Client: How does a binder cover exposed methionines and other greasy side chains while accommodating the charged and polar groups beside them? That is the problem at this site on a bacterial phosphotransferase system HPr-related protein.

The target is: MNAEERSAGESTSKPSLVVSEVLVQNKLGIHARPAAMFVKIANRYESDIRVEKDGEEVNGKSIMGVMLLAASKGSKLKITAVGRDAKEAVEALVKLVNTKFGEDS

The starting minibinder, of 91 residues, is: MDVDYKNMSFEEIEELIRKLAEEKGYEDPEDIIEVLRSFRRKLQKIDLKEALRVRKRLIKKLKEVYAGNEGHYSILKLSVNLAVYKKEKAQ

The predicted pose of the binder on its target:
Amino acid sequence: MNAEERSAGESTSKPSLVVSEVLVQNKLGIHARPAAMFVKIANRYESDIRVEKDGEEVNGKSIMGVMLLAASKGSKLKITAVGRDAKEAVEALVKLVNTKFGEDS
Amino acid sequence: MDVDYKNMSFEEIEELIRKLAEEKGYEDPEDIIEVLRSFRRKLQKIDLKEALRVRKRLIKKLKEVYAGNEGHYSILKLSVNLAVYKKEKAQ
């Protein structure tokens, strides 16, 4: 890697901002187990991850933060990721929410 | 449990949470225990005024989630109140 220029180009090539909105569909909403699952997935990614409900934003890698949103069934969440793996992060988290955190209803 | 909670350890409370979850078939207790541990870590970073505000917010959320489950809610509330009590005494 040139040294710094080529390395910098590769290192900085395309950090992304990705935003997606999802609907919480599981019957009990985001309680401790869904919050733990969300955070476990979020922690797999380098990106900074934020979750917003009704204007309140929390760190998507904080289990207490995610639980304190208290997102009930029908809540709309905005998931924002910034970083080189932002697209993958949002896709994984959206899938988790859309599959109801593995809960039946 | 209407015991003087100020003499209980967090470990004892965590075991009560596990026992209650097992007896009543509640969700995996390790997830809620981790939420409570996260709260205690947050208390190390904030002053008492902010700690009381976060406590109020957390208790409100716990009540909303566990409203139909009074025994479960009571033991979780105990863990939160003990954490704030110990922070209060450390000042």

Consultant: Every structure and outcome here is a computed prediction, untested by experiment. Each mutant is made from and compared with the baseline, the best design so far. Residues are the binder's unless marked as the target's.

Client: Describe how the I32L, S38L mutant binds compared with the start.

Consultant: It is predicted to bind more weakly. Both replacements lie in helix 2, but neither design has a dependable placement on the target, so contacts cannot explain why.

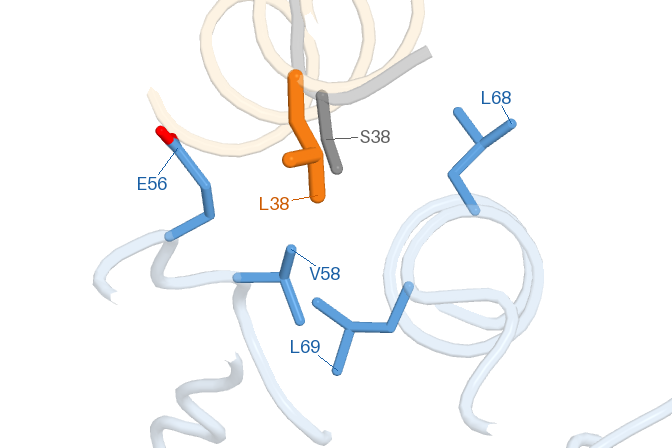
S38L near target E56, V58, L68 and L69, with the old side chain gray, the new one orange and target residues blue. Throughout, dashed lines are the polar contacts of just the one model drawn; the text goes by what most predictions agree on, which may be fewer bonds.

Client: Do D31T, F39S, K42G and K61S together favour binding or disfavour it?

Consultant: They disfavour it in the model. These smaller side chains in helices 2 and 3 leave the binding arrangement unresolved, and the start remains the baseline.

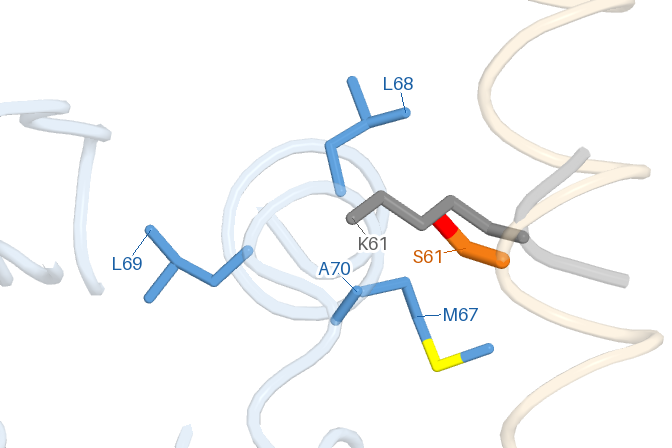
K61S near target M67, L68, L69 and A70.

Client: What does K45G do to affinity?

Consultant: It raises predicted affinity and is carried forward. The binder now takes a definite position, although G45 makes no lasting target contact. Glycine may let the end of helix 2 turn more comfortably into its loop.

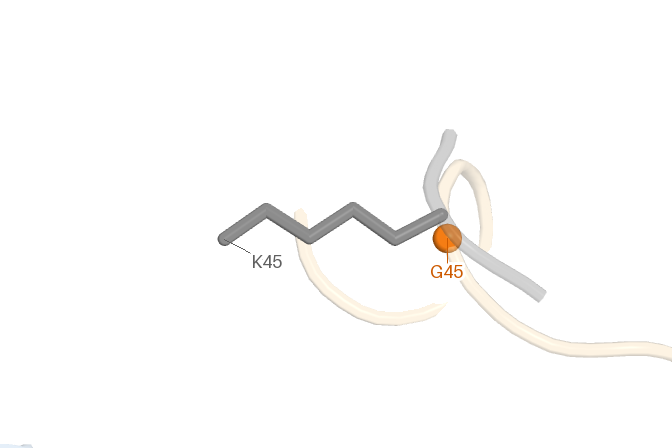
K45G, with no target residue close enough to show.

Client: Would the S38M, K42E, E64K, H72A mutant outcompete the baseline?

Consultant: Yes, by a wide predicted margin, and it becomes the baseline. In helix 2, S38 only grazes target I63 and M64, whereas M38 nestles against target A36, V39, K40 and I63. K42 rests on target M64; E42 lies against target S62, I63 and M64, hydrogen bonding to the serine and the backbone of the other two. A carboxylate plausibly suits the free amide groups where that target helix begins.

The binder also shifts: E34 gains a salt bridge to target K40 and leaves target I63, L43 and I46 reach target M64, and D31 leaves target A32 and A36. K64 and A72 make no steady contact, but no replacement can take sole credit.

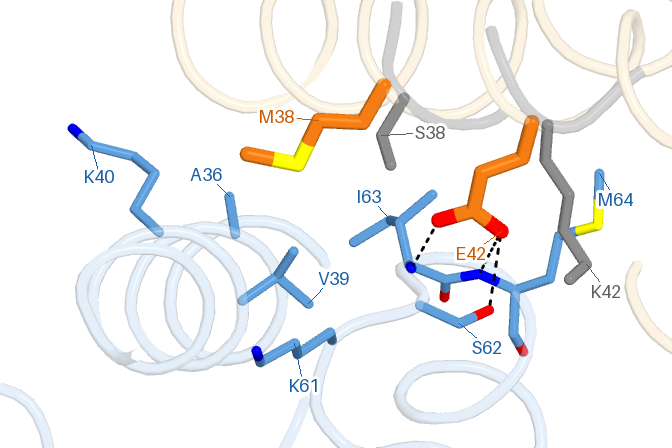
K42E and S38M near target A36, V39, K40, S62, I63 and M64.

Client: Does L58R enhance binding?

Consultant: No, it greatly reduces predicted binding. L58 in helix 3 sits against target M67 and L68. Arginine meets target M64 and L68 instead, while I46, K61 and V65 lose contacts. This greasy patch probably tolerates a charge poorly.

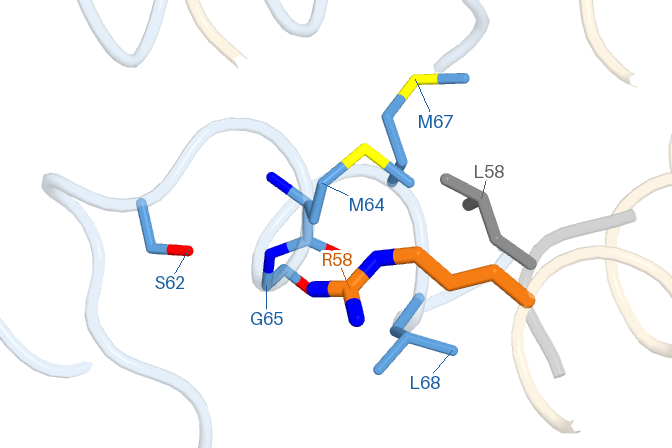
L58R near target M64, M67 and L68.

Client: How does the L62K, V65Q mutant compare with the baseline?

Consultant: It is expected to bind much more weakly. In helix 3, L62 covers target M67, and V65 covers target H31 and A70. With both made polar, no reliable complex emerges, perhaps because that nonpolar cover is gone.

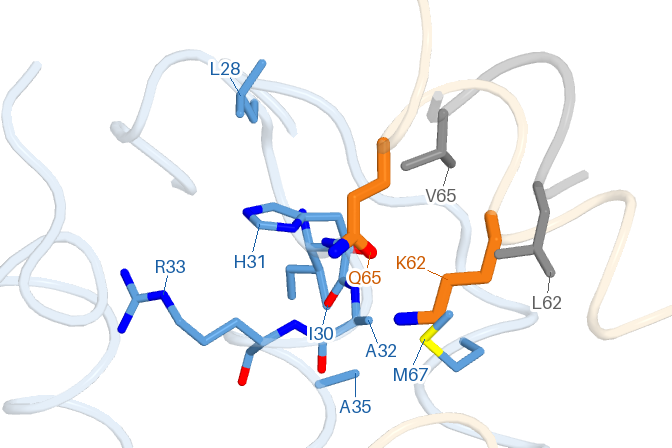
V65Q and L62K overlaid on the earlier complex, near target I30, H31, A32 and M67.

Client: Do D31E and Y66F favour binding or disfavour it?

Consultant: The prediction is that they disfavour it. E31 keeps aspartate's contact with target R33 and adds a salt bridge. F66 stays against target H31 and reaches target M67, but lacks tyrosine's hydrogen bond to the backbone of target A32. That loss may outweigh the gains.

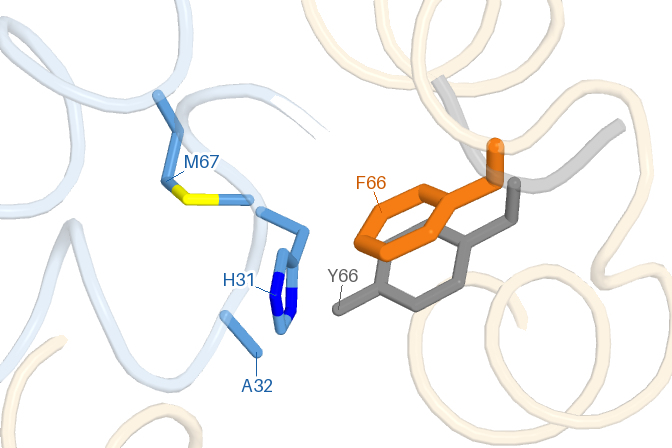
Y66F near target H31, A32 and M67.

Client: What happens to affinity with V35I and R57I?

Consultant: Computed affinity falls steeply. Position 35 keeps target A32 but trades target I63 for A36, while position 57 stays on target L68. Even new hydrogen bonds from K61 and Y66 do not compensate, and the contacts offer no clear cause.

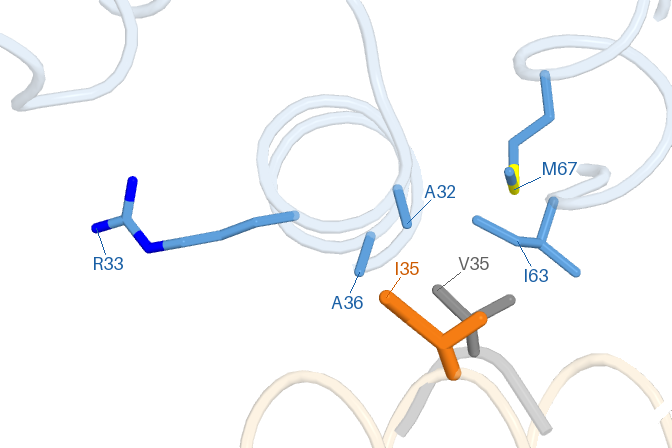
V35I near target A32, A36 and I63.

Client: Would K61M outcompete the baseline?

Consultant: No, it is predicted to lose. K61 in helix 3 lies along target L68 and A70. Methionine exchanges target L68 for M67, while I46 leaves target M64 and V65 leaves target H31. The greasier side chain may disturb the wider fit.

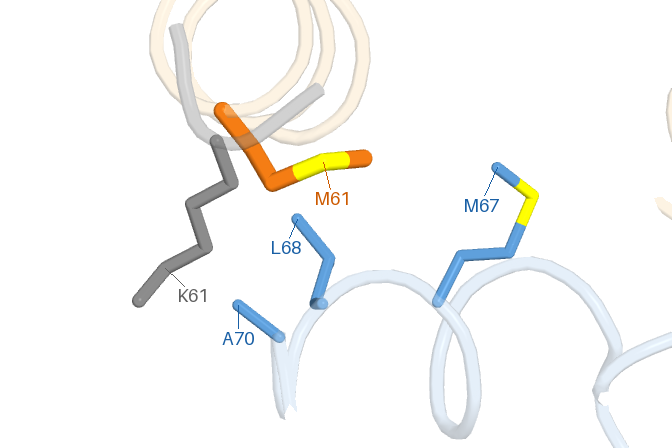
K61M near target M67, L68 and A70.

Client: Does combining D31L, I46V, L58K and V65I enhance binding?

Consultant: No, modelled binding drops sharply, and the binder has no settled position. Putting a charge where L58 covers target M67 and L68 echoes L58R, though the other replacements also alter interface residues and may contribute.

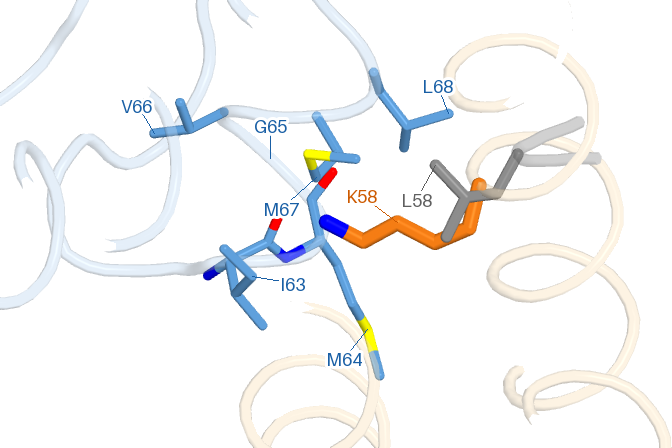
L58K overlaid on the earlier complex, near target M64, M67 and L68.

Client: Describe binding with A21I, M38S, E42K and L43A.

Consultant: It is predicted to be far weaker, with no trustworthy arrangement. A21 is outside the interface, but the others remove methionine's reach, glutamate's hydrogen bonds and leucine's contact with target M64. Together, those losses probably unseat helix 2.

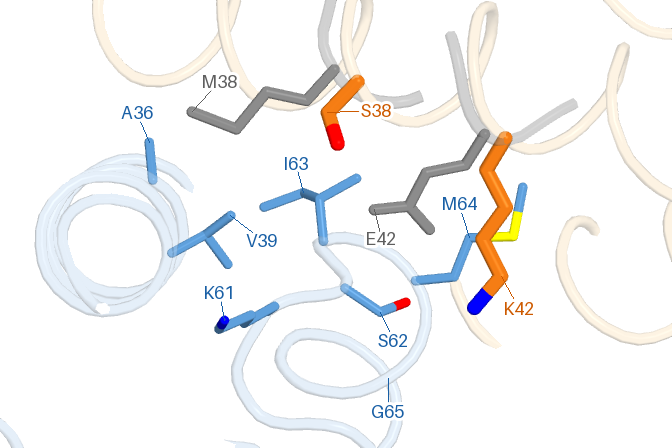
E42K and M38S overlaid on the earlier complex, near target A36, V39, S62, I63 and M64.

Client: Is D31E with M38S favourable or unfavourable?

Consultant: Strongly unfavourable in the model. E31 adds a hydrogen bond to the backbone of target R33, but S38 retains only target I63, and L43 and I46 leave target M64. Serine seems too short to fill methionine's place, even with E42 present, though D31E may share the blame.

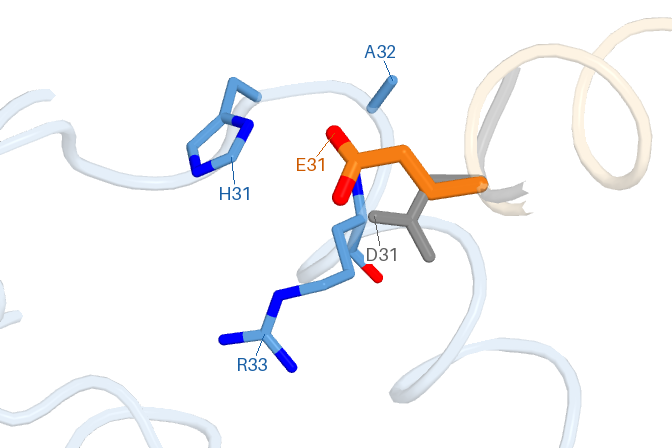
D31E near target H31, A32 and R33.

Client: What do V65I and L76F do to affinity?

Consultant: They raise predicted affinity greatly, and both enter the baseline. I65 keeps valine's contacts with target H31 and A70. In helix 4, L76 scarcely reaches target A32 and M67, whereas F76 rests against both. The larger nonpolar side chains probably fill spare room, but their contributions cannot be separated.

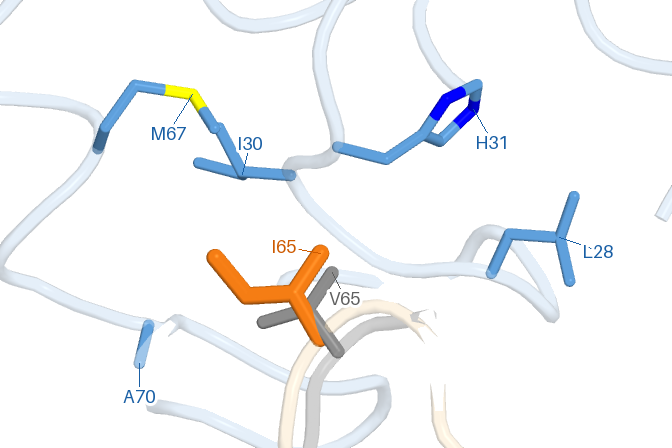
V65I near target I30, H31, M67 and A70.

Client: Would the L43F, L62V, I65M, F76S mutant outcompete that baseline?

Consultant: No, it is expected to lose heavily. F43 keeps target M64, position 62 skims target M67 either way, and M65 adds target I30. S76, however, loses target M67 and only brushes target A32. Removing the ring is a plausible cause, and new salt bridges from D31 and R57 do not rescue the mutant.

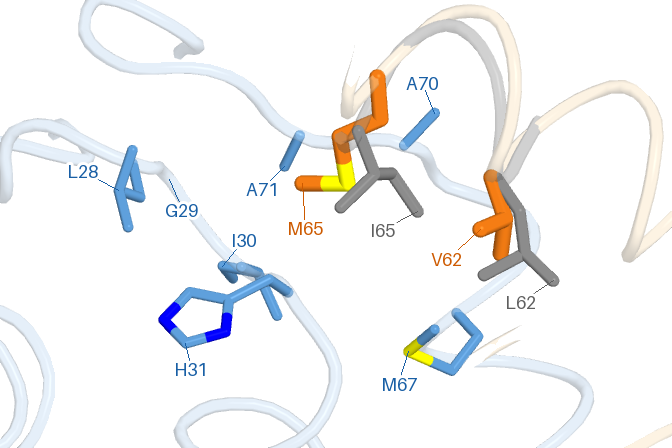
I65M and L62V near target I30, H31, M67 and A70.

Client: Does Y5E enhance binding?

Consultant: No, predicted binding is about the same, so Y5 stays. Neither side chain at this loop position holds onto the target. Elsewhere, E27 gains a hydrogen bond to target H31, while E34 and M38 lose some packing.

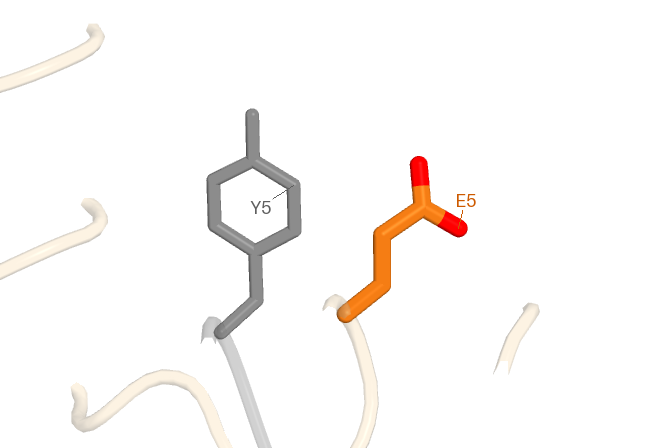
Y5E, with no target residue near enough to draw.

Client: How does the K19R, D47S mutant bind?

Consultant: Much as the baseline does, by prediction, and it is not kept. Position 19 in helix 1 and loop position 47 make no persistent target contact before or after.

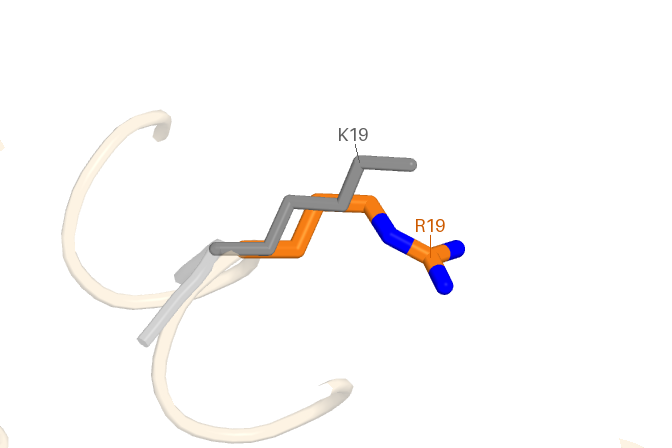
K19R from the K19R, D47S mutant, with no target residue in range.

Client: Does K19R alone favour binding or disfavour it?

Consultant: Neither, it seems from the model, so the baseline stands. The replacement preserves a positive charge outside the interface. D31 gains target A32, R57 forms a salt bridge with target E56, and M38 loses target V39, with no evident net effect.

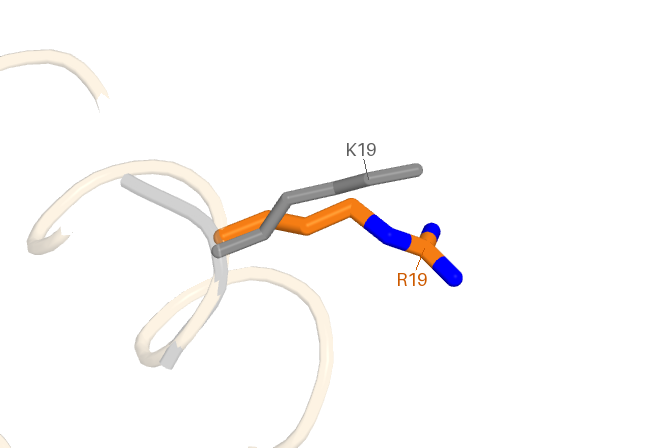
K19R alone, with no target residue in range.

Client: What do F39W and E42M do to affinity?

Consultant: They sharply reduce predicted affinity, leaving no credible placement. F39 lies against target M64, where tryptophan may be too bulky. Methionine cannot reproduce E42's hydrogen bonds to target S62, I63 and M64. Either replacement could be responsible.

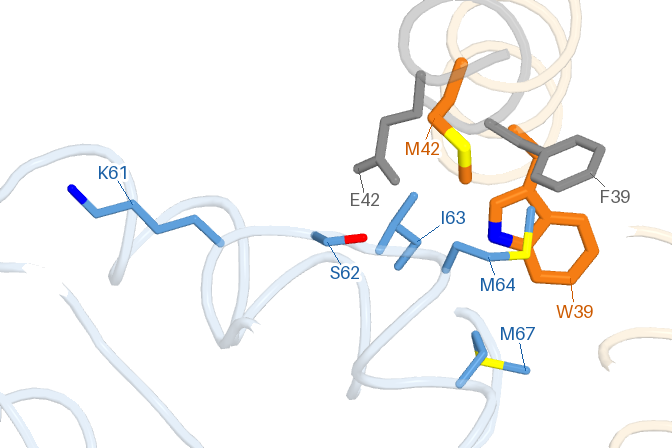
E42M and F39W overlaid near target S62, I63, M64 and M67.

Client: Which design comes out best overall?

Consultant: The one carrying S38M, K42E, K45G, E64K, V65I, H72A and L76F. It is predicted to bind far better than the start, with a confidently modelled interface.

Its sequence is: MDVDYKNMSFEEIEELIRKLAEEKGYEDPEDIIEVLRMFRRELQGIDLKEALRVRKRLIKKLKKIYAGNEGAYSIFKLSVNLAVYKKEKAQ

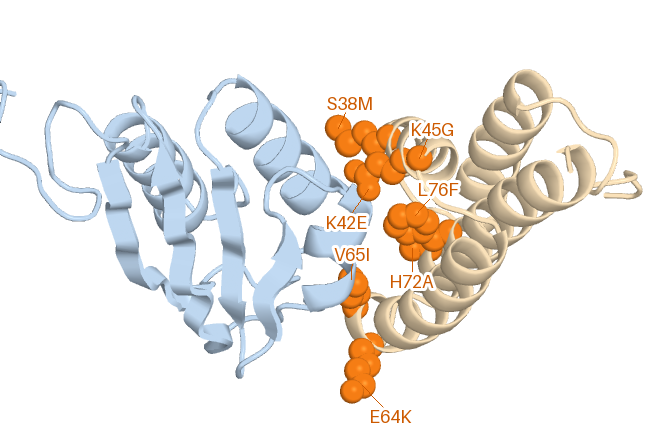
The final complex, with the target pale blue, the binder pale orange and side chains differing from the start as orange spheres.

Client: So what does this target want from a binder?

Consultant: The predictions favour a broad nonpolar face with well-placed polar groups. F39, L43, I46 and V54 surround target M64, and L58 covers target M67 and L68. V35 and the long M38 meet target I63, the branched I65 lies on target H31 and A70, and the aromatic F76 spans target A32 and M67. The long side chains of R57 and K61 lie against target L68, while glycine at 45 appears to help indirectly.

For polar partners, they favour E42's carboxylate at target S62 and the adjoining backbone, Y66's hydroxyl at the backbone of target A32, and the acidic E34 opposite target K40.

They argue against positive charge at 58 and methionine at 61. With less certainty, since the replacements come in groups, they also discourage serine at 38 or 76, polar side chains at 62 and 65, and giving up the hydrogen bonds of E42 or Y66. An extra salt bridge is not expected to make up for such losses.